# Shaping a nanobody against a cysteine methyltransferase

The target is a cysteine methyltransferase from an Anaerolineae bacterium. Its binding site spans helices and loops, mixing leucines and prolines with charged side chains.

Target sequence: MPERNFFEKVWLVTLQIPRGRVTWYGAIAEMLDAPRAARTVGWALNALTPEQSQRIPWQRVINKAGRCSIRHAGLTPDDQQALLEEEGIEFDERGYTDFGRFGWEGLTPEEVRELLARGRLPWETDSISG

Starting nanobody: QVQLQESGGGLVQAGGSLRLSCAASGRTDSIFISGWFRQAPGKEREFVAAVNWNDGSTYYADSVKGRFTISRDNAKNTVFLQMNSLKPEDTAVYYCAGLRFYRDVSIEEDYDYWGKGTQVTVSS

Structure prediction before any mutation:
Amino acid sequence: MPERNFFEKVWLVTLQIPRGRVTWYGAIAEMLDAPRAARTVGWALNALTPEQSQRIPWQRVINKAGRCSIRHAGLTPDDQQALLEEEGIEFDERGYTDFGRFGWEGLTPEEVRELLARGRLPWETDSISG
Amino acid sequence: QVQLQESGGGLVQAGGSLRLSCAASGRTDSIFISGWFRQAPGKEREFVAAVNWNDGSTYYADSVKGRFTISRDNAKNTVFLQMNSLKPEDTAVYYCAGLRFYRDVSIEEDYDYWGKGTQVTVSS
Repeated sequence: MPERNFFEKVWLVTLQIPRGRVTWYGAIAEMLDAPRAARTVGWALNALTPEQSQRIPWQRVINKAGRCSIRHAGLTPDDQQALLEEEGIEFDERGYTDFGRFGWEGLTPEEVRELLARGRLPWETDSISG
Repeated sequence: QVQLQESGGGLVQAGGSLRLSCAASGRTDSIFISGWFRQAPGKEREFVAAVNWNDGSTYYADSVKGRFTISRDNAKNTVFLQMNSLKPEDTAVYYCAGLRFYRDVSIEEDYDYWGKGTQVTVSS
């Protein structure tokens, strides 16, 4: 298995977030045993190229308060919210969603280890599938 | 921790249609990709179709493109394979399979969960 840098680990975990569910930056950082790296998680998502952004569900990562806060590829938090609303996630009139209804439970430490050992990023499989 | 059960197989005339179902039970939220494979007598098992639960992407073997459609129940427990314009060469045991993580959908060795299979026979 290829050795993963931190950005790649963020992308692998982000890929696992189910459609119609959200998590927050700090939760991903904690799953990756880097609980103080919430800002770095945000930076990793912002580093996706436009092509990669079509294949990694970066929109499903919001702040801990339940509000969209990403700025990526010229998109605003309002754009992120619209993408999530298309997935069926509801936001109140102040732009907050309810993690009780729409929050992802995340991955256990064992599931993270298996993901990092066995999981692939979408662009890593294109030449194999083709 | 996941059980897959196929149904809907049977005998059908060439040119006809059949819909296979794959019911998942247990920890169904662990299935990232659902796929269908088939094995004709004397041949190796081959990829047929797959759907990614996260983004809705679908994948088809060239031999079935335009004739088969994979879909998913919104309740997330059942995957369907609608098979139209059936040919005798579609005769095979069809297997439902599940992947836990994003991987190449066509590589059977990578799939974590397998059903027992359902027979489809297309008469000429």

Every structure and binding outcome here is computed rather than measured. Numbering is sequential along each chain and follows no antibody scheme.

At the start, binder Phe32 in CDR1 rests against target Leu15 and Gln16, while Asn54 in CDR2 hydrogen-bonds to nearby target backbone. CDR3 lies along the target from Glu114 to Ile128. Each variant changes the binder, and is built from and compared with the best design so far.

## Contacts across the three loops

Is Asp104 to Glu likely to harm binding?

Prediction: No, it likely helps, and it is kept. Aspartate touches target Ile128; glutamate also meets Thr125 and forms a salt bridge with target Arg120, plausibly thanks to its extra length.

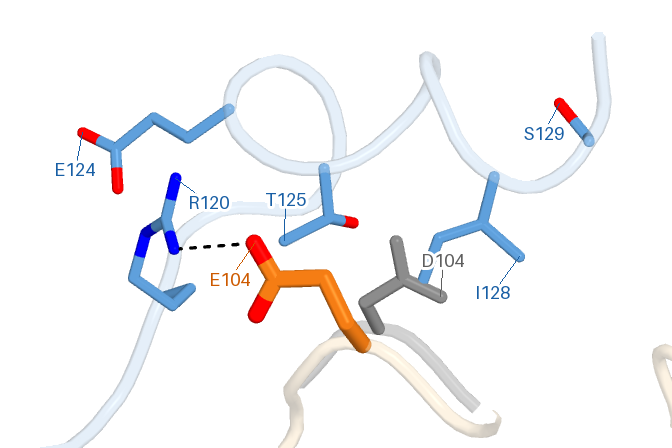
Asp104 to Glu, with the old side chain gray, the new one orange, and target residues, including Arg120, Thr125 and Ile128, blue. Dashes in these pictures mark polar contacts in a single prediction; some don't hold up in repeat predictions, and the text doesn't count them.

What's the binding verdict on Ser30 to Arg?

Prediction: No real change, so serine stays. Arginine pairs with target Glu105 and Glu111, where serine has no lasting partner. Exposed salt bridges may barely repay the cost of shedding water.

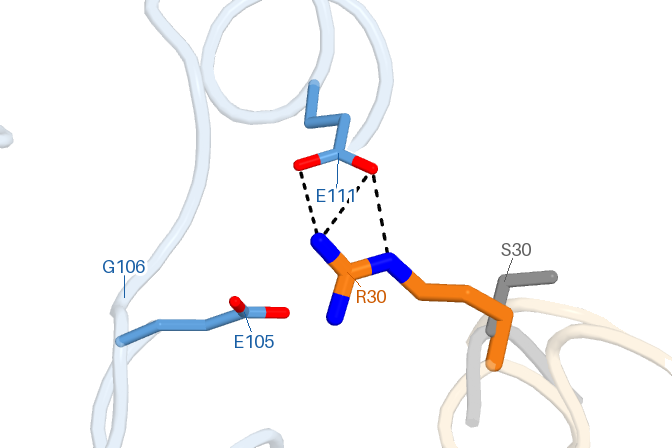
Ser30 to Arg beside target Glu105 and Glu111.

Would the Ser57 to Tyr variant be preferred over the best design so far?

Prediction: No, it binds far worse. Unlike serine, tyrosine reaches target Arg55 and Asp126, but hydrogen bonds to target Ile17, Arg118 and Thr125 disappear elsewhere. In this setting, the ring may displace the binder.

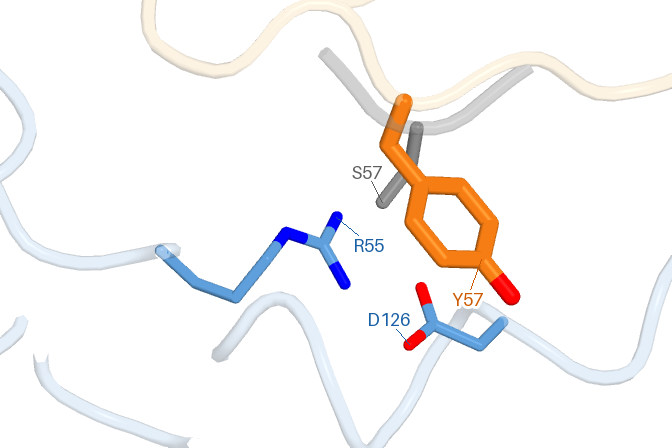
Ser57 to Tyr near target Arg55 and Asp126, with the old binder laid onto the new pose.

Verdict on Phe101 to Tyr?

Prediction: Detrimental. Both rings lie against target Glu114 and Leu115, and tyrosine adds a hydrogen bond to Glu114. These contacts do not explain the loss.

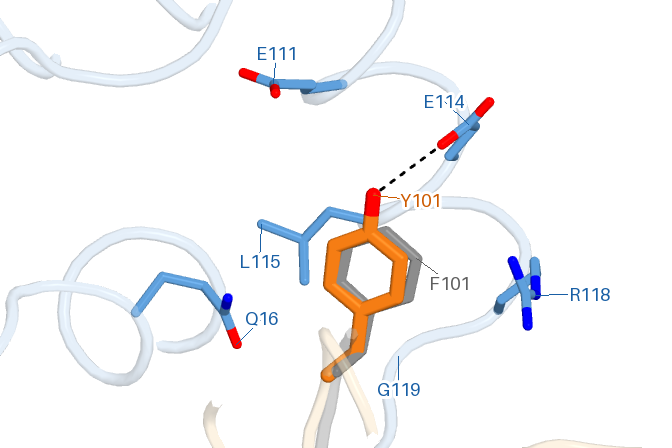
Phe101 to Tyr beside target Glu114 and Leu115.

Are Ser106 to Asp, Asp110 to Glu and Asp112 to Glu together expected to enhance or reduce affinity?

Prediction: To reduce it. Binder position 112 keeps its salt bridge with target Arg118, but position 110 loses its backbone hydrogen bond to that arginine. Position 106 stays unengaged. No single change can be blamed.

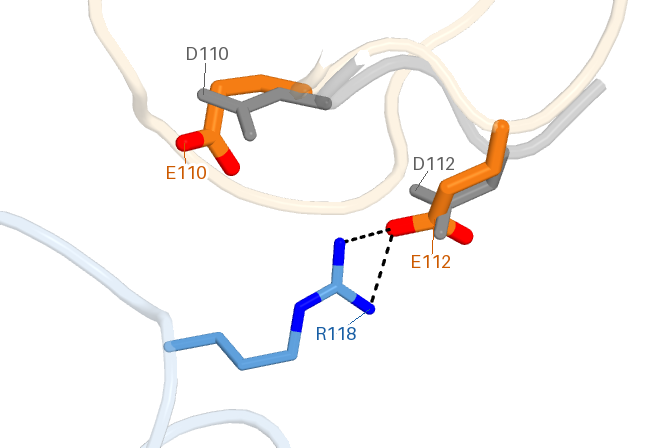
Asp110 to Glu and Asp112 to Glu around target Arg118.

Is combining Ser30 to Arg, Phe32 to Leu and Ser57 to Tyr likely to be harmful?

Prediction: No, likely beneficial, and all three carry forward. Arg30 pairs with target Glu111, while Leu32 only grazes the patch phenylalanine covered. Tyr57 meets target Arg55 and Asp126, and binder Asp55 and Tyr59 also engage that arginine. Neither Arg30 nor Tyr57 helps alone, so perhaps the smaller leucine lets the binder settle around them, though it is not tested separately.

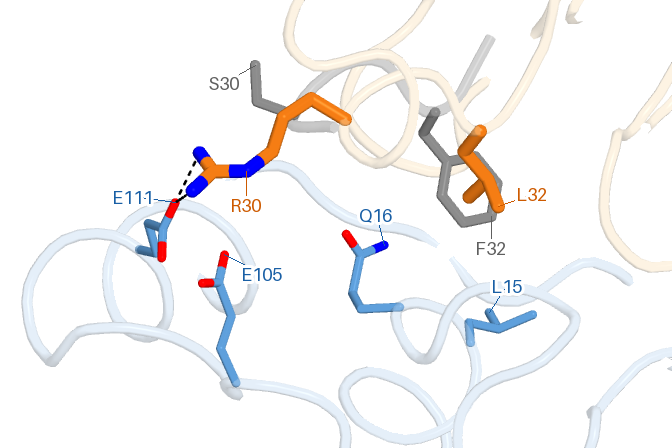
Phe32 to Leu and Ser30 to Arg with target Leu15, Gln16, Glu105 and Glu111.

## The aromatic side chains of CDR2 and CDR3

What's the binding verdict on Phe101 to Trp, Tyr102 to Asp and Arg103 to Tyr?

Prediction: Much weaker binding, with no reliable placement of the binder. The original residues cover target Leu115, Arg118, Leu121 and Pro122. Aspartate may suit this partly greasy surface poorly, and the new rings may crowd it.

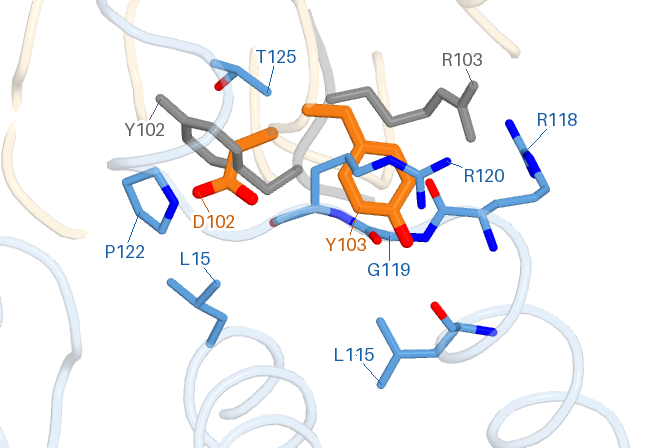
Tyr102 to Asp and Arg103 to Tyr laid onto the earlier design's pose, near target Arg118, Arg120 and Pro122.

Would a variant with Tyr57 to Ser, Phe101 to Tyr and Tyr102 to Ile be preferred?

Prediction: No, it binds far worse, and its position is uncertain. Both departing tyrosines contact target Arg55 and Asp126, so removing them together may loosen that side of the interface.

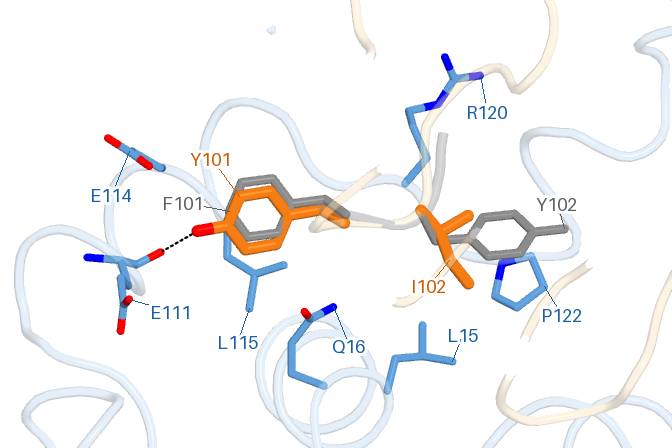
Tyr102 to Ile and Phe101 to Tyr near target Glu114, Leu115 and Pro122.

Verdict on Arg27 to Asn, Asn54 to Glu and Tyr57 to Trp?

Prediction: Strongly detrimental, leaving no trustworthy complex. Beforehand, binder Arg27 pairs with target Glu105, Asn54 hydrogen-bonds to target Leu15 and Arg60, and Tyr57 leans on target Arg55. Altered charge or added bulk could be responsible.

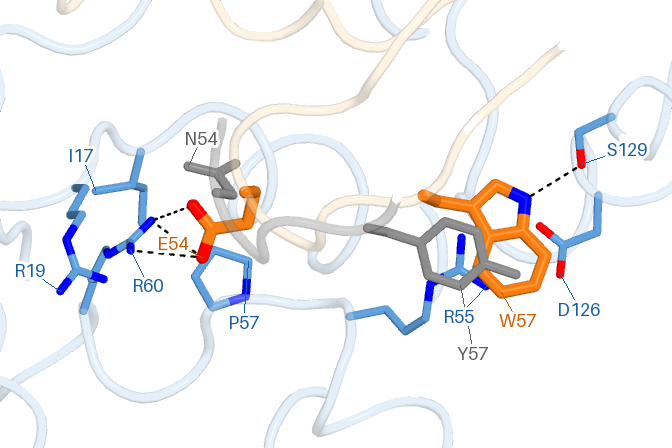
Asn54 to Glu and Tyr57 to Trp near target Arg55, Arg60 and Asp126.

Are Asp55 to Gly, Tyr57 to Phe and Tyr102 to Phe expected to enhance or reduce affinity?

Prediction: To reduce it. Glycine gives up the salt bridge with target Arg55, which Phe57 only brushes. Phe102 keeps its nonpolar contacts but loses the hydrogen bonds to target Arg55 and Asp126, as does binder Tyr59. This polar network seems to matter collectively.

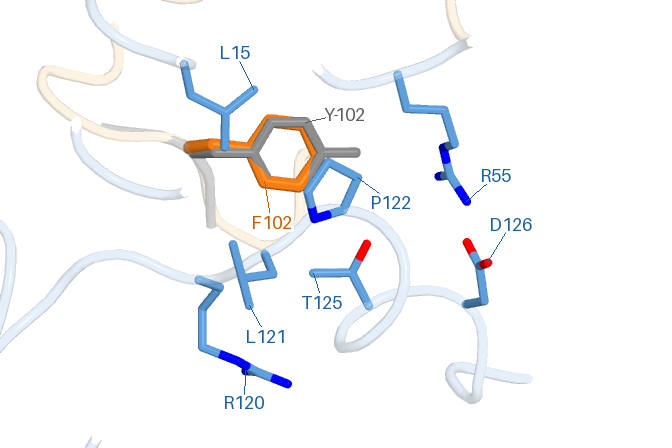
Tyr102 to Phe with target Arg55, Pro122 and Asp126.

Is Phe101 to Tyr alone likely to be harmful in the present design?

Prediction: No, likely neutral, so phenylalanine stays. Tyrosine preserves the contacts with target Gln16, Glu114, Leu115 and Arg118 and again hydrogen-bonds to Glu114. The same change hurt earlier, so its effect appears to depend on context.

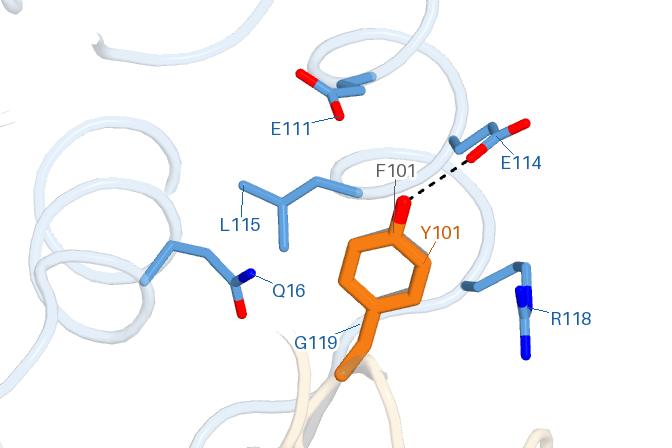
Phe101 to Tyr among target Gln16, Glu114, Leu115 and Arg118.

## Charged and polar contacts around the core

What's the binding verdict on Arg30 to Glu, Asp55 to Phe and Tyr57 to Trp?

Prediction: Much weaker binding, without a dependable arrangement. The changes remove the salt-bridge partners of target Glu111 and Arg55 and enlarge the ring beside the latter. Repulsion and crowding are both plausible.

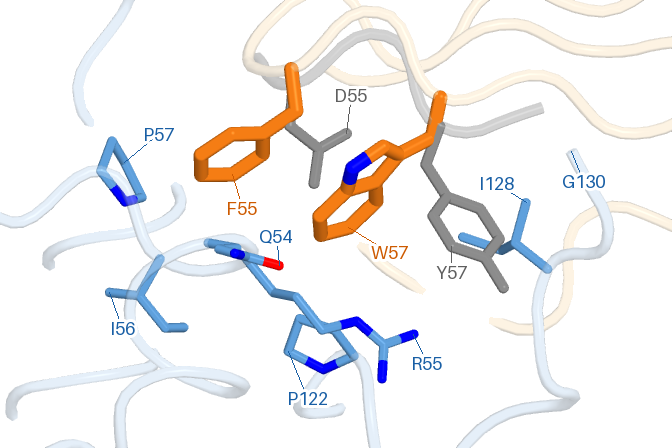
Asp55 to Phe and Tyr57 to Trp near target Gln54, Arg55 and Ile128.

Would a variant with Tyr57 to Glu, Tyr102 to Lys and Ser106 to Asn be preferred?

Prediction: No, it binds far worse and cannot be placed with confidence. Ser106 has no regular contact to lose, but the tyrosines cover target Arg55, Leu121, Pro122 and Asp126. Flexible charged chains probably replace those rings poorly.

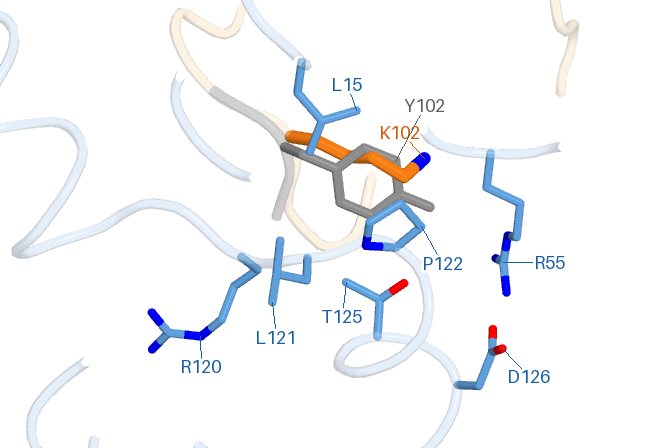
Tyr102 to Lys near target Leu121, Pro122 and Asp126.

Verdict on Arg100 to Asn?

Prediction: Strongly detrimental. A salt bridge with target Glu111 gives way to a backbone hydrogen bond with target Gln16. Binder Arg103 and Asp112 also lose polar links to target Arg118, suggesting that Arg100 helps position the whole loop.

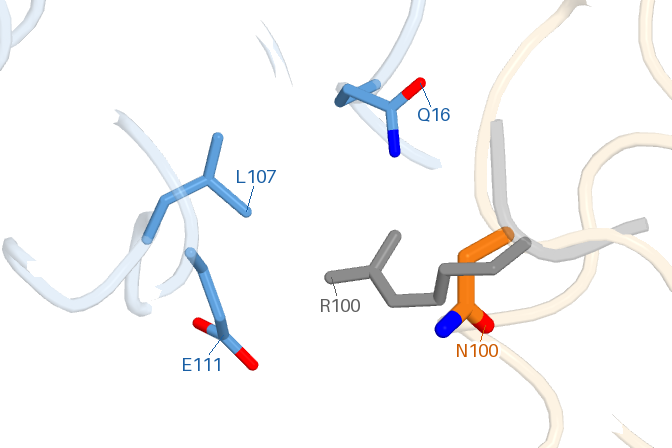
Arg100 to Asn beside target Gln16 and Glu111.

## The surface around target Leu15 and Pro122

Are Ser34 to Met, Tyr102 to Leu and Glu108 to Ser expected to enhance or reduce affinity?

Prediction: Neither, so none is kept. Positions 34 and 108 remain unengaged. Leu102 loses tyrosine's side-chain hydrogen bonds but retains the backbone bond to target Arg120 and contact with Leu121 and Pro122. A ring appears dispensable here.

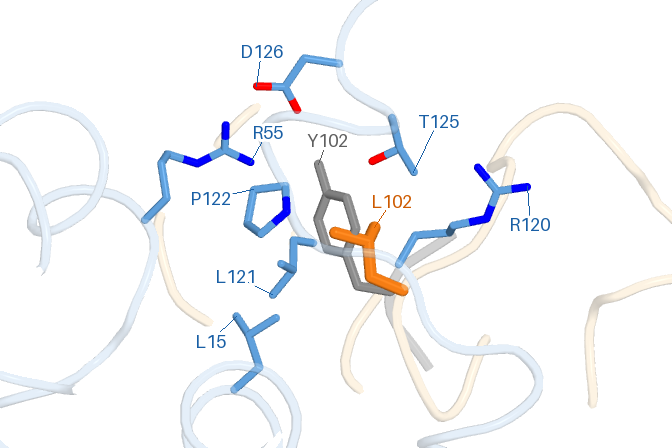
Tyr102 to Leu beside target Arg120, Leu121 and Pro122.

Are Asp29 to Phe, Arg30 to Lys and Asn54 to Val likely to harm binding?

Prediction: Yes, severely. Lys30 preserves the bridge to target Glu111, and Phe29 removes a like charge near target Glu105 but scarcely reaches Pro18. Val54 trades hydrogen bonds with target Leu15 and Arg60 for contact with Pro57, while binder Tyr59 lets go of target Arg55 and Asp126. The lost polar contacts are plausible causes, though no change is isolated.

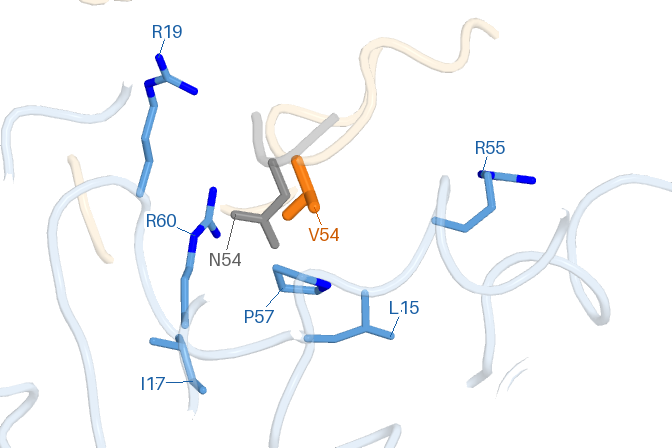
Asn54 to Val among target Leu15, Pro57 and Arg60.

What's the binding verdict on Phe101 to Tyr, Tyr102 to Leu and Ile107 to Ser?

Prediction: Favorable, with stronger binding, and all three are kept. Tyr101 adds a hydrogen bond to target Glu114. Leu102 gives up bonds to target Arg55 and Asp126 but nestles against Leu15 as well as Leu121, Pro122 and Thr125. Position 107 has no lasting contact before or after. Neither Tyr101 nor Leu102 brings a gain in earlier variants, so the benefit may come from their pairing or indirectly from Ser107.

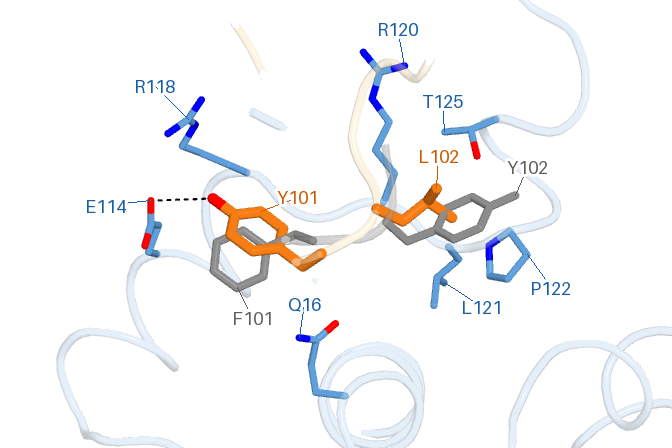
Tyr102 to Leu and Phe101 to Tyr with target Glu114, Arg120, Leu121 and Pro122.

## The whole interface

This last variant is the best overall, confidently modelled and predicted to bind far better than the start. It carries the new residues Arg30, Leu32, Tyr57, Tyr101, Leu102, Glu104 and Ser107.

Final nanobody: QVQLQESGGGLVQAGGSLRLSCAASGRTDRILISGWFRQAPGKEREFVAAVNWNDGYTYYADSVKGRFTISRDNAKNTVFLQMNSLKPEDTAVYYCAGLRYLREVSSEEDYDYWGKGTQVTVSS

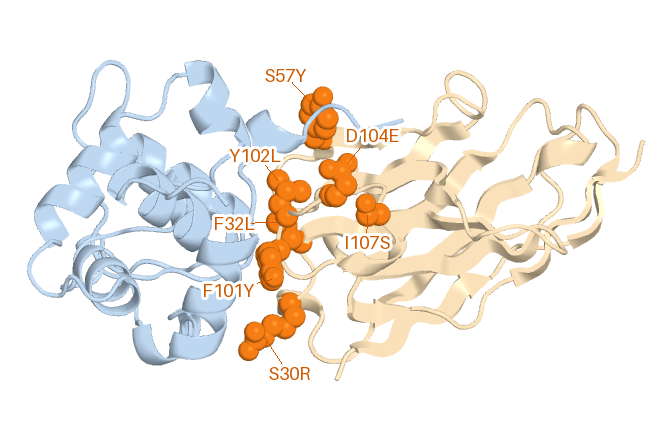
The final complex, with the target pale blue, the binder pale orange and side chains that differ from the start as orange spheres.

What does this target want from a binder? In CDR3, the predictions favor arginine at 100 facing the target's helical glutamates, an aromatic ring at 101 over target Leu115, leucine or tyrosine at 102 against target Leu121 and Pro122, and glutamate at 104 to reach target Arg120.

In CDR2, they favor a small polar asparagine at 54, with Asp55 and Tyr57 gathered around target Arg55. That tyrosine arrives with a gain only alongside Arg30 and Leu32 in CDR1.

They disfavor losing Arg100 and, on the less direct evidence of combined changes, charge at 102, tryptophan at 57, and stripping the polar contacts of CDR2. An added hydrogen bond or salt bridge does not guarantee a predicted gain, so each change needs judging among its neighbors.